# Designing a minibinder for the ribonuclease P protein

The target is the ribonuclease P protein component from Pseudomonadota.

Target sequence: MSRNPLGLPRDLRLRQPAAFRDTTRAGLKLRDALFTVYAAPNGLPHGRLGTAVSRRVSSKAVERNRIKRHIRESFRLHQSMLAGLDVVVIAHTAAAAAPSQARADALQRHWRTASSKCARC

Starting binder sequence: QEEEEEEEEGGSMEIWMAADNQLDHDEVERLAEIAESEEEAERITEMHVERFKERMKDYDYDGNVDEDIKAYRKNFRKNLKDFREALKQ

Structure prediction before any mutation:
Amino acid sequence: MSRNPLGLPRDLRLRQPAAFRDTTRAGLKLRDALFTVYAAPNGLPHGRLGTAVSRRVSSKAVERNRIKRHIRESFRLHQSMLAGLDVVVIAHTAAAAAPSQARADALQRHWRTASSKCARC
Amino acid sequence: QEEEEEEEEGGSMEIWMAADNQLDHDEVERLAEIAESEEEAERITEMHVERFKERMKDYDYDGNVDEDIKAYRKNFRKNLKDFREALKQ
């Protein structure tokens, strides 16, 4: 599979422990069967994404990366509504077996809820 | 809630998540396709660790960058090995 040159830039990724800690401790928590999403205002003109897909979701690195890629692609497609938010997406074991449309639908619902609720933060 | 505290590497969840999100996983998967030996995989790992060190010089933070480098190396090496095993069968 060819690498997509439009991958998520480093500036749009959460990459430091403090950012994850701040978002997961003080952020809005949204959970369904496939994902838990934490969201918190970040004071920036854009959103930032962190993903977590542990070995408990799949022992195969290629499968974990497929789920991460779907999360990153969904984030990229919804950047405008997520502007100003740090989001952390944690996949549950059910996400590995779910159809890709189910993952996409769940993420879109989480983005819309996070955008709506954090507008009043 | 308890699921959010579980980790692959045995450290705090925030440290594990940060180290994992420092990687470009699509790039690591591509590199795994071309690494033909464990020796080449280790050379690739060290090359990317050096690139990470150069990127860290642009960060303005008052942390222990050596711990960040150590976590990056460990995570890069592990992911590269995992992808090589998954792709080469």

All structures and binding outcomes here are computer predictions, not measurements.

## Trial 1

Problem: With Asp20Asn/Phe83Leu/Leu87Asp in the binder, is binding tightened or loosened?

Solution: Greatly loosened, the model predicts, so the starting design remains our reference. There, Asp20 forms a salt bridge with target Lys68, Phe83 rests against target Ala61, Val62 and Asn65, and Leu87 grazes that same valine. The variant cannot be placed reliably. Lost charge pairing, reduced packing or a carboxylate beside valine could each contribute.

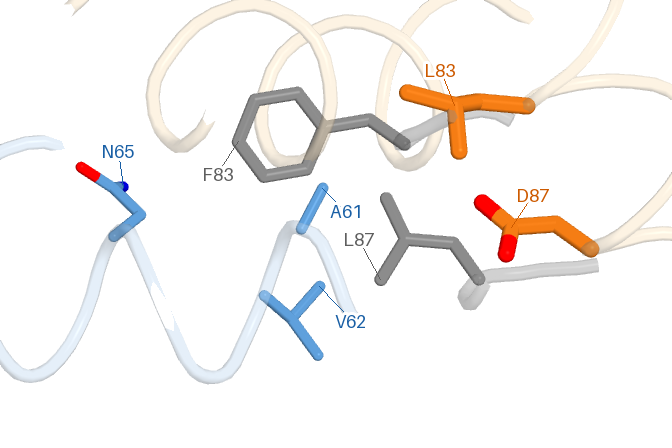
Phe83Leu/Leu87Asp overlaid on the earlier pose, with old side chains gray, new ones orange, and target Ala61, Val62 and Asn65 blue. Throughout, dashed lines are the polar contacts of just the one model drawn; the text counts only contacts that most of the models share.

## Trial 2

Problem: Evaluate Glu4Met: better binder, worse binder, or equivalent?

Solution: About equivalent in prediction, and the swap is not kept. Neither side chain at this first-helix position touches the target steadily, which probably explains the indifference.

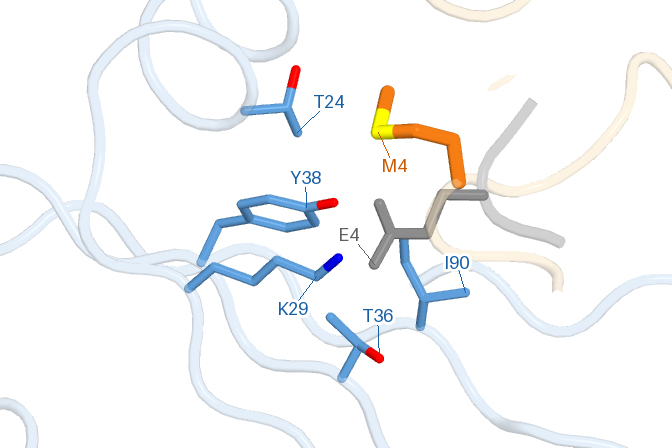
Glu4Met with target Thr24, Lys29 and Tyr38.

## Trial 3

Problem: How does Asp26Phe/Glu29Leu/Phe83Leu affect binding?

Solution: Very unfavourably: predicted binding suffers badly. In the reference's third helix, Asp26 pairs with target Arg69 and Arg72, Glu29 also pairs with Arg69, and both hydrogen-bond to target Asn65. Hydrophobic replacements cannot make these bonds, a plausible reason why no dependable pose emerges, though shrinking Phe83 may matter too.

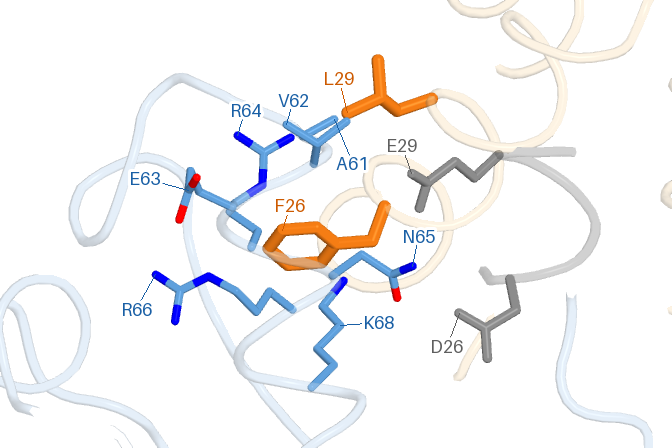
Asp26Phe/Glu29Leu on the earlier pose, with target Asn65, Arg66 and Lys68.

## Trial 4

Problem: Does Trp16Asp improve complementarity at the interface?

Solution: No, predicted binding worsens sharply. Trp16, in the binder's second helix, lies against target Ala52, whereas the aspartate variant has no convincing placement. Even on this basic target, a small acid apparently cannot replace a broad aromatic surface.

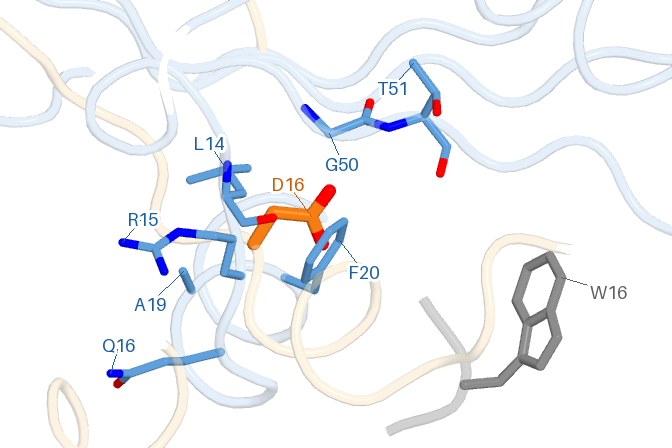
Trp16Asp on the earlier pose, with target Phe20, Gly50 and Thr51.

## Trial 5

Problem: With Ala86Trp, is binding tightened or loosened?

Solution: Seemingly neither, as modelled, so Ala86 stays. Both residues touch target Val62 from the fifth helix. Elsewhere, binder Asn21 gains a hydrogen bond to target Thr51, and binder Tyr61 meets target Pro17, without evident benefit.

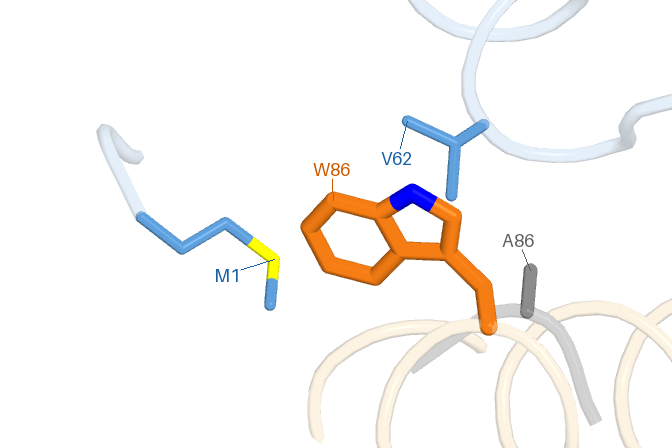
Ala86Trp with target Met1 and Val62.

## Trial 6

Problem: Is Arg30Ser/Glu33Leu/Leu87Val a better binder, a worse one, or equivalent?

Solution: A far worse binder in prediction, with no trustworthy pose. In the reference, third-helix Arg30 and Glu33 make no lasting target contact, and Leu87 only brushes target Val62. The contacts do not explain this result.

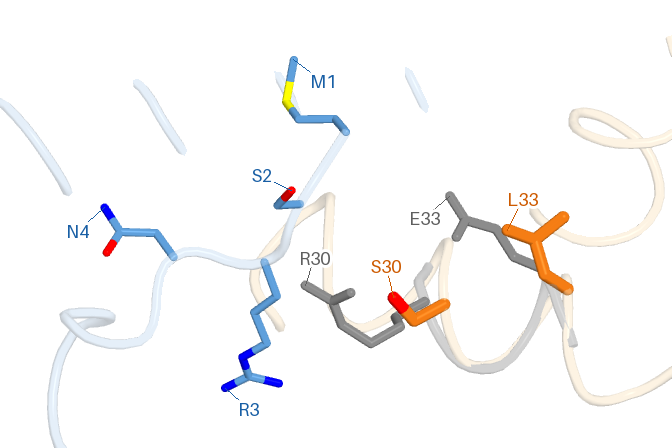
Arg30Ser/Glu33Leu on the earlier pose, with target Met1 through Asn4.

## Trial 7

Problem: How would you characterise the effect of Glu29Asp?

Solution: Unfavourable: computed binding suffers greatly. Glu29 reaches target Asn65 and Arg69, but with aspartate the binder's placement becomes uncertain. The swap preserves charge and removes one methylene, suggesting that reach matters here.

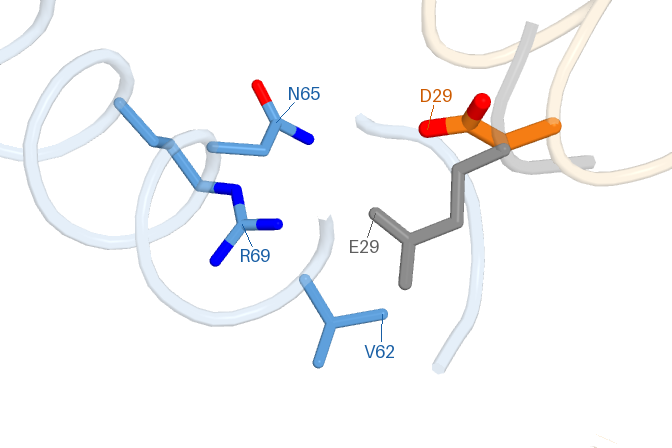
Glu29Asp on the earlier pose, with target Val62, Asn65 and Arg69.

## Trial 8

Problem: Does Met17Lys improve the fit to the target?

Solution: No, binding is predicted to be much worse. Met17, in the second helix, nestles against target Phe20 and Ala52. The lysine variant finds no reliable pose, probably because burying a charge against this nonpolar patch is costly.

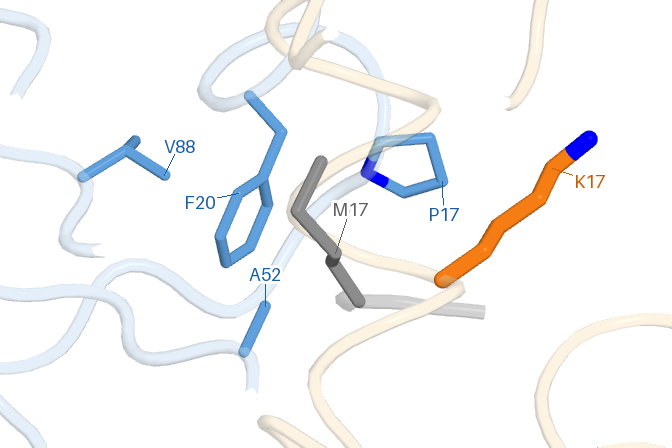
Met17Lys on the earlier pose, with target Phe20 and Ala52.

## Trial 9

Problem: Does Glu14Asp tighten binding or loosen it?

Solution: It loosens it, by the look of the prediction. Glu14 lies along target Pro17, Phe20 and Arg21. Aspartate gains a salt bridge to that arginine, but both it and binder Ile15 lose touch with the proline. The lost packing may outweigh the new pairing, and the reference stands.

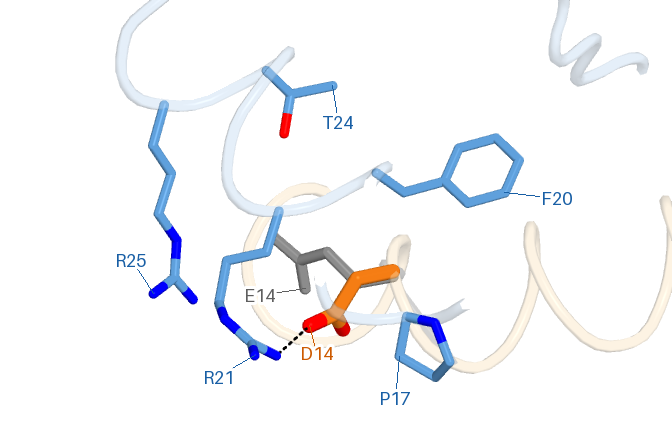
Glu14Asp with target Pro17, Phe20 and Arg21.

## Trial 10

Problem: Evaluate Gln22Leu: better binder, worse binder, or equivalent?

Solution: A far better binder in prediction, and the new reference. Gln22, ending the second helix, touches target Arg15 and hydrogen-bonds to its backbone. Leucine gives up that bond but contacts both Arg15 and Pro17 of the target, whose hydrocarbon portions plausibly suit it.

The pose also shifts. Binder Glu14 reaches target Arg25, Trp16 meets target Val53, and Asp20 hydrogen-bonds to that valine's backbone. Meanwhile, binder Glu14 and Ile15 leave target Pro17, and binder Ala18 leaves target Gln16. The benefit may therefore come partly from reseating the helix.

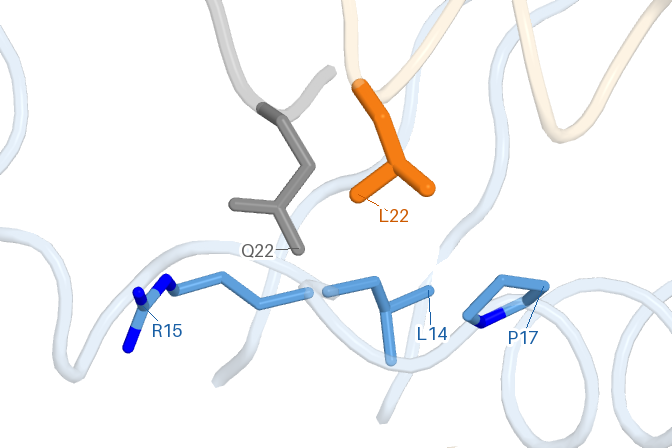
Gln22Leu with target Leu14, Arg15 and Pro17.

## Trial 11

Problem: What does Asp20Gln/Asp68Trp/Asp82Val do to binding?

Solution: Predicted binding suffers severely. The three binder aspartates form salt bridges with target Lys68, Arg21 and Arg64, respectively, and the variant has no credible pose. Removing so much complementary charge is a likely cause, although no single swap can be blamed.

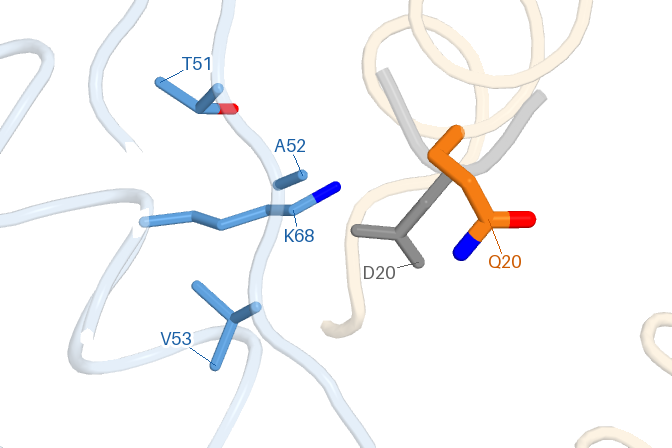
Asp20Gln on the earlier pose, with target Ala52, Val53 and Lys68.

## Trial 12

Problem: Does His25Glu/Asp68Ala/Lys78Arg improve complementarity?

Solution: No, modelled binding worsens greatly. In the reference, His25 leans on target Asn65 and Lys68, Asp68 touches target Pro17 and pairs with Arg21, and Lys78 lies against target Arg55. The new contacts are too uncertain to read. Losing Asp68 is common to this trial and the previous one, which makes it a suspect without isolating it.

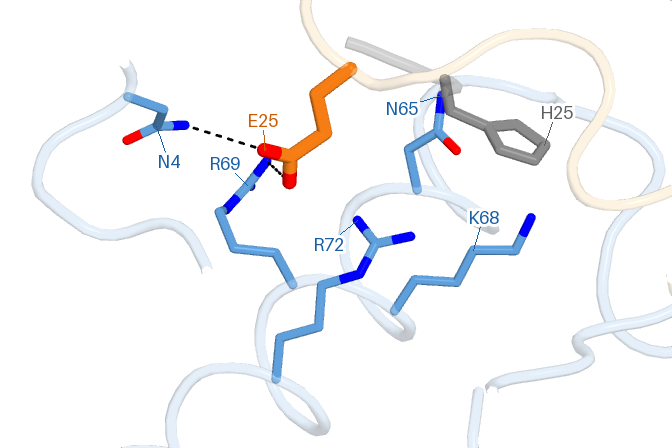
His25Glu with target Asn65, Lys68, Arg69 and Arg72.

## Trial 13

Problem: With Glu5Asn/Met56Phe/Asn64Tyr, is binding tightened or loosened?

Solution: Much loosened, judging by the prediction. Asn5 hydrogen-bonds to target Ser54, where glutamate had no steady partner. However, Met56 touches target Pro17 and Asn64 touches target Arg21, and their aromatic replacements keep neither contact. The binder shifts, gaining some contacts but losing Asp20's hydrogen bonds to target Val53 and Lys68. Perhaps the larger rings fit poorly along this edge.

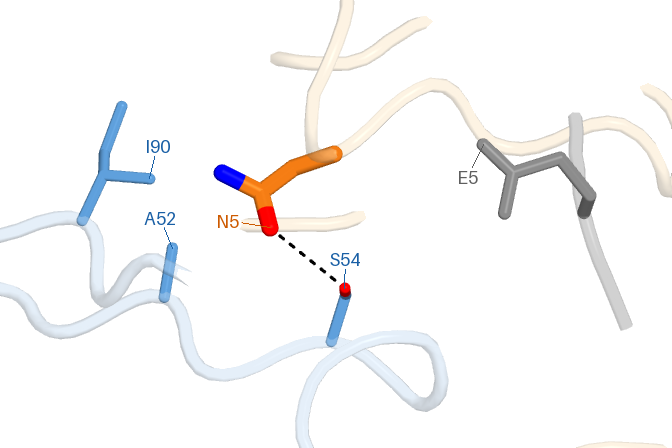
Glu5Asn, with the old binder overlaid on the new pose, and target Ala52, Ser54 and Ile90.

## Trial 14

Problem: Is His25Met/Tyr61Glu/Lys78Arg better, worse, or equivalent?

Solution: A better binder, as computed, and it becomes the reference. Met25 keeps histidine's contact with target Asn65 and trades target Lys68 for Ala61, a plausible nonpolar match. In a binder loop, Tyr61 touches target Ala18 and hydrogen-bonds to Asp22 and the Ala19 backbone, whereas Glu61 merely skims target Gln16 and Ala18. Arg78, like lysine, lies against target Arg55 despite their shared charge.

No swap earns individual credit, but Lys78Arg now seems unlikely to explain trial 12 alone.

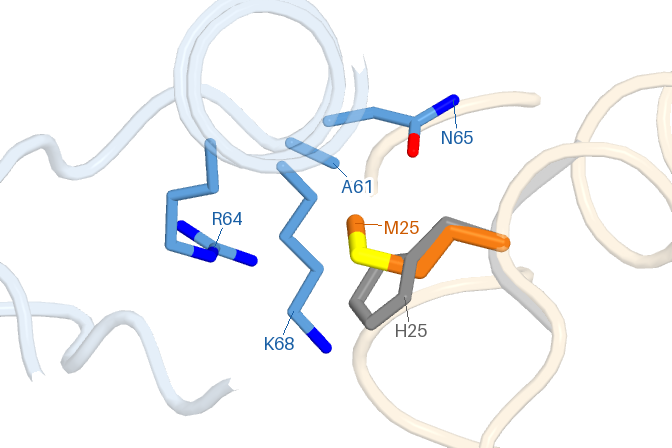
His25Met with target Ala61, Asn65 and Lys68.

## Trial 15

Problem: How would you characterise the effect of Asp82Gln?

Solution: Neutral: predicted binding is essentially unaltered, and Asp82 stays. Its salt bridge to target Arg64 becomes a hydrogen bond, and glutamine also bonds to the backbone of target Ser59 and Ala61. These additions, with a new salt bridge from binder Asp24 to target Arg13, may offset the lost charge.

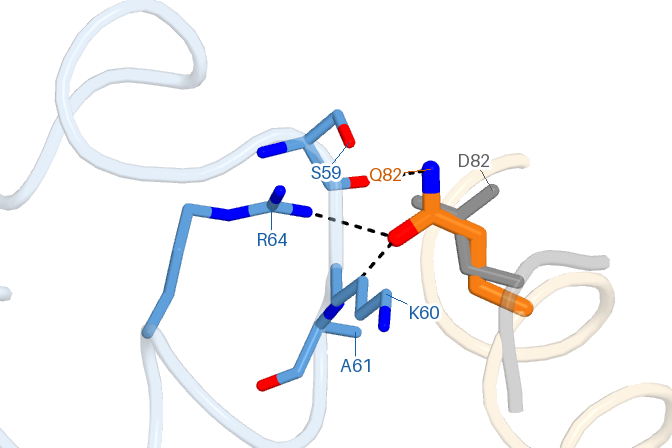
Asp82Gln with target Ser59, Ala61 and Arg64.

## Trial 16

Problem: Does Glu14Met/Tyr59Phe/Asp82Gln improve complementarity?

Solution: No, predicted binding worsens. Met14 still touches target Arg21 but lacks glutamate's salt bridge to Arg25. Phe59 exchanges tyrosine's contact with target Gln16 for Pro17, Ala18 and Arg21, while Gln82 again bonds to the target backbone. Binder Ala18 and Leu22 lose target Pro17, and binder Asp62 loses its salt bridge to target Arg21. Since Asp82Gln alone is neutral, the other two swaps are likelier causes.

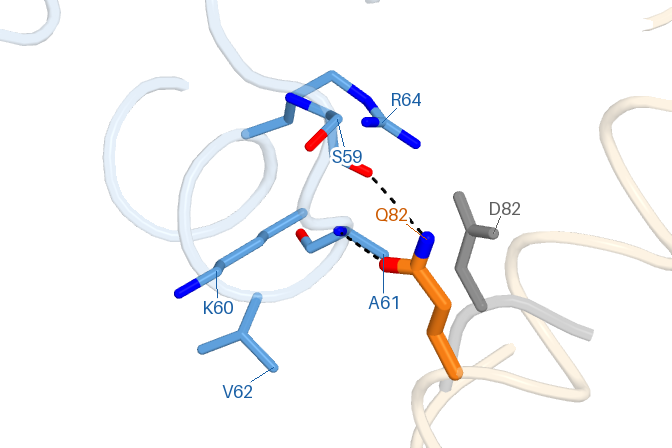
Asp82Gln with target Ser59, Ala61, Val62 and Arg64.

## What the target wants

The best design overall comes from trial 14 and carries Gln22Leu/His25Met/Tyr61Glu/Lys78Arg. It is predicted to bind far better than the start, with a confidently modelled interface.

Final sequence: QEEEEEEEEGGSMEIWMAADNLLDMDEVERLAEIAESEEEAERITEMHVERFKERMKDYDEDGNVDEDIKAYRKNFRRNLKDFREALKQ

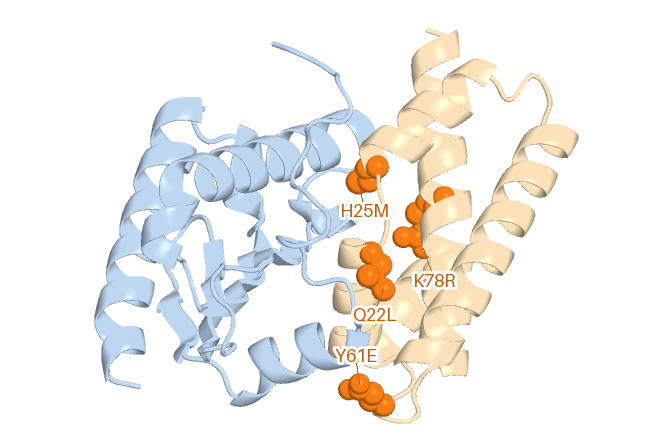
The final complex, with the target pale blue, the binder pale orange and side chains changed from the start as orange spheres.

The predictions favour a largely nonpolar face on the binder's second helix: aromatic Trp16 against target Ala52 and Val53, Met17 against target Phe20, and Leu22 against target Arg15 and Pro17. Alongside them, binder Asn21, never varied, hydrogen-bonds to the target backbone. Binder Met25 and Phe83 cover the patch around target Ala61, although neither is tested alone.

Around this core, they favour binder acids that reach the target's basic residues: Glu14 to Arg25, Asp20 to Lys68, Asp26 and Glu29 to Arg69, and Asp68 to Arg21. The evidence for these aspartates comes only from combined swaps. Binder position 82 tolerates glutamine, and extra bulk at 86 adds little.

They argue against putting charge into binder positions 16 or 17, shortening the glutamates at 14 or 29, and removing several salt bridges at once.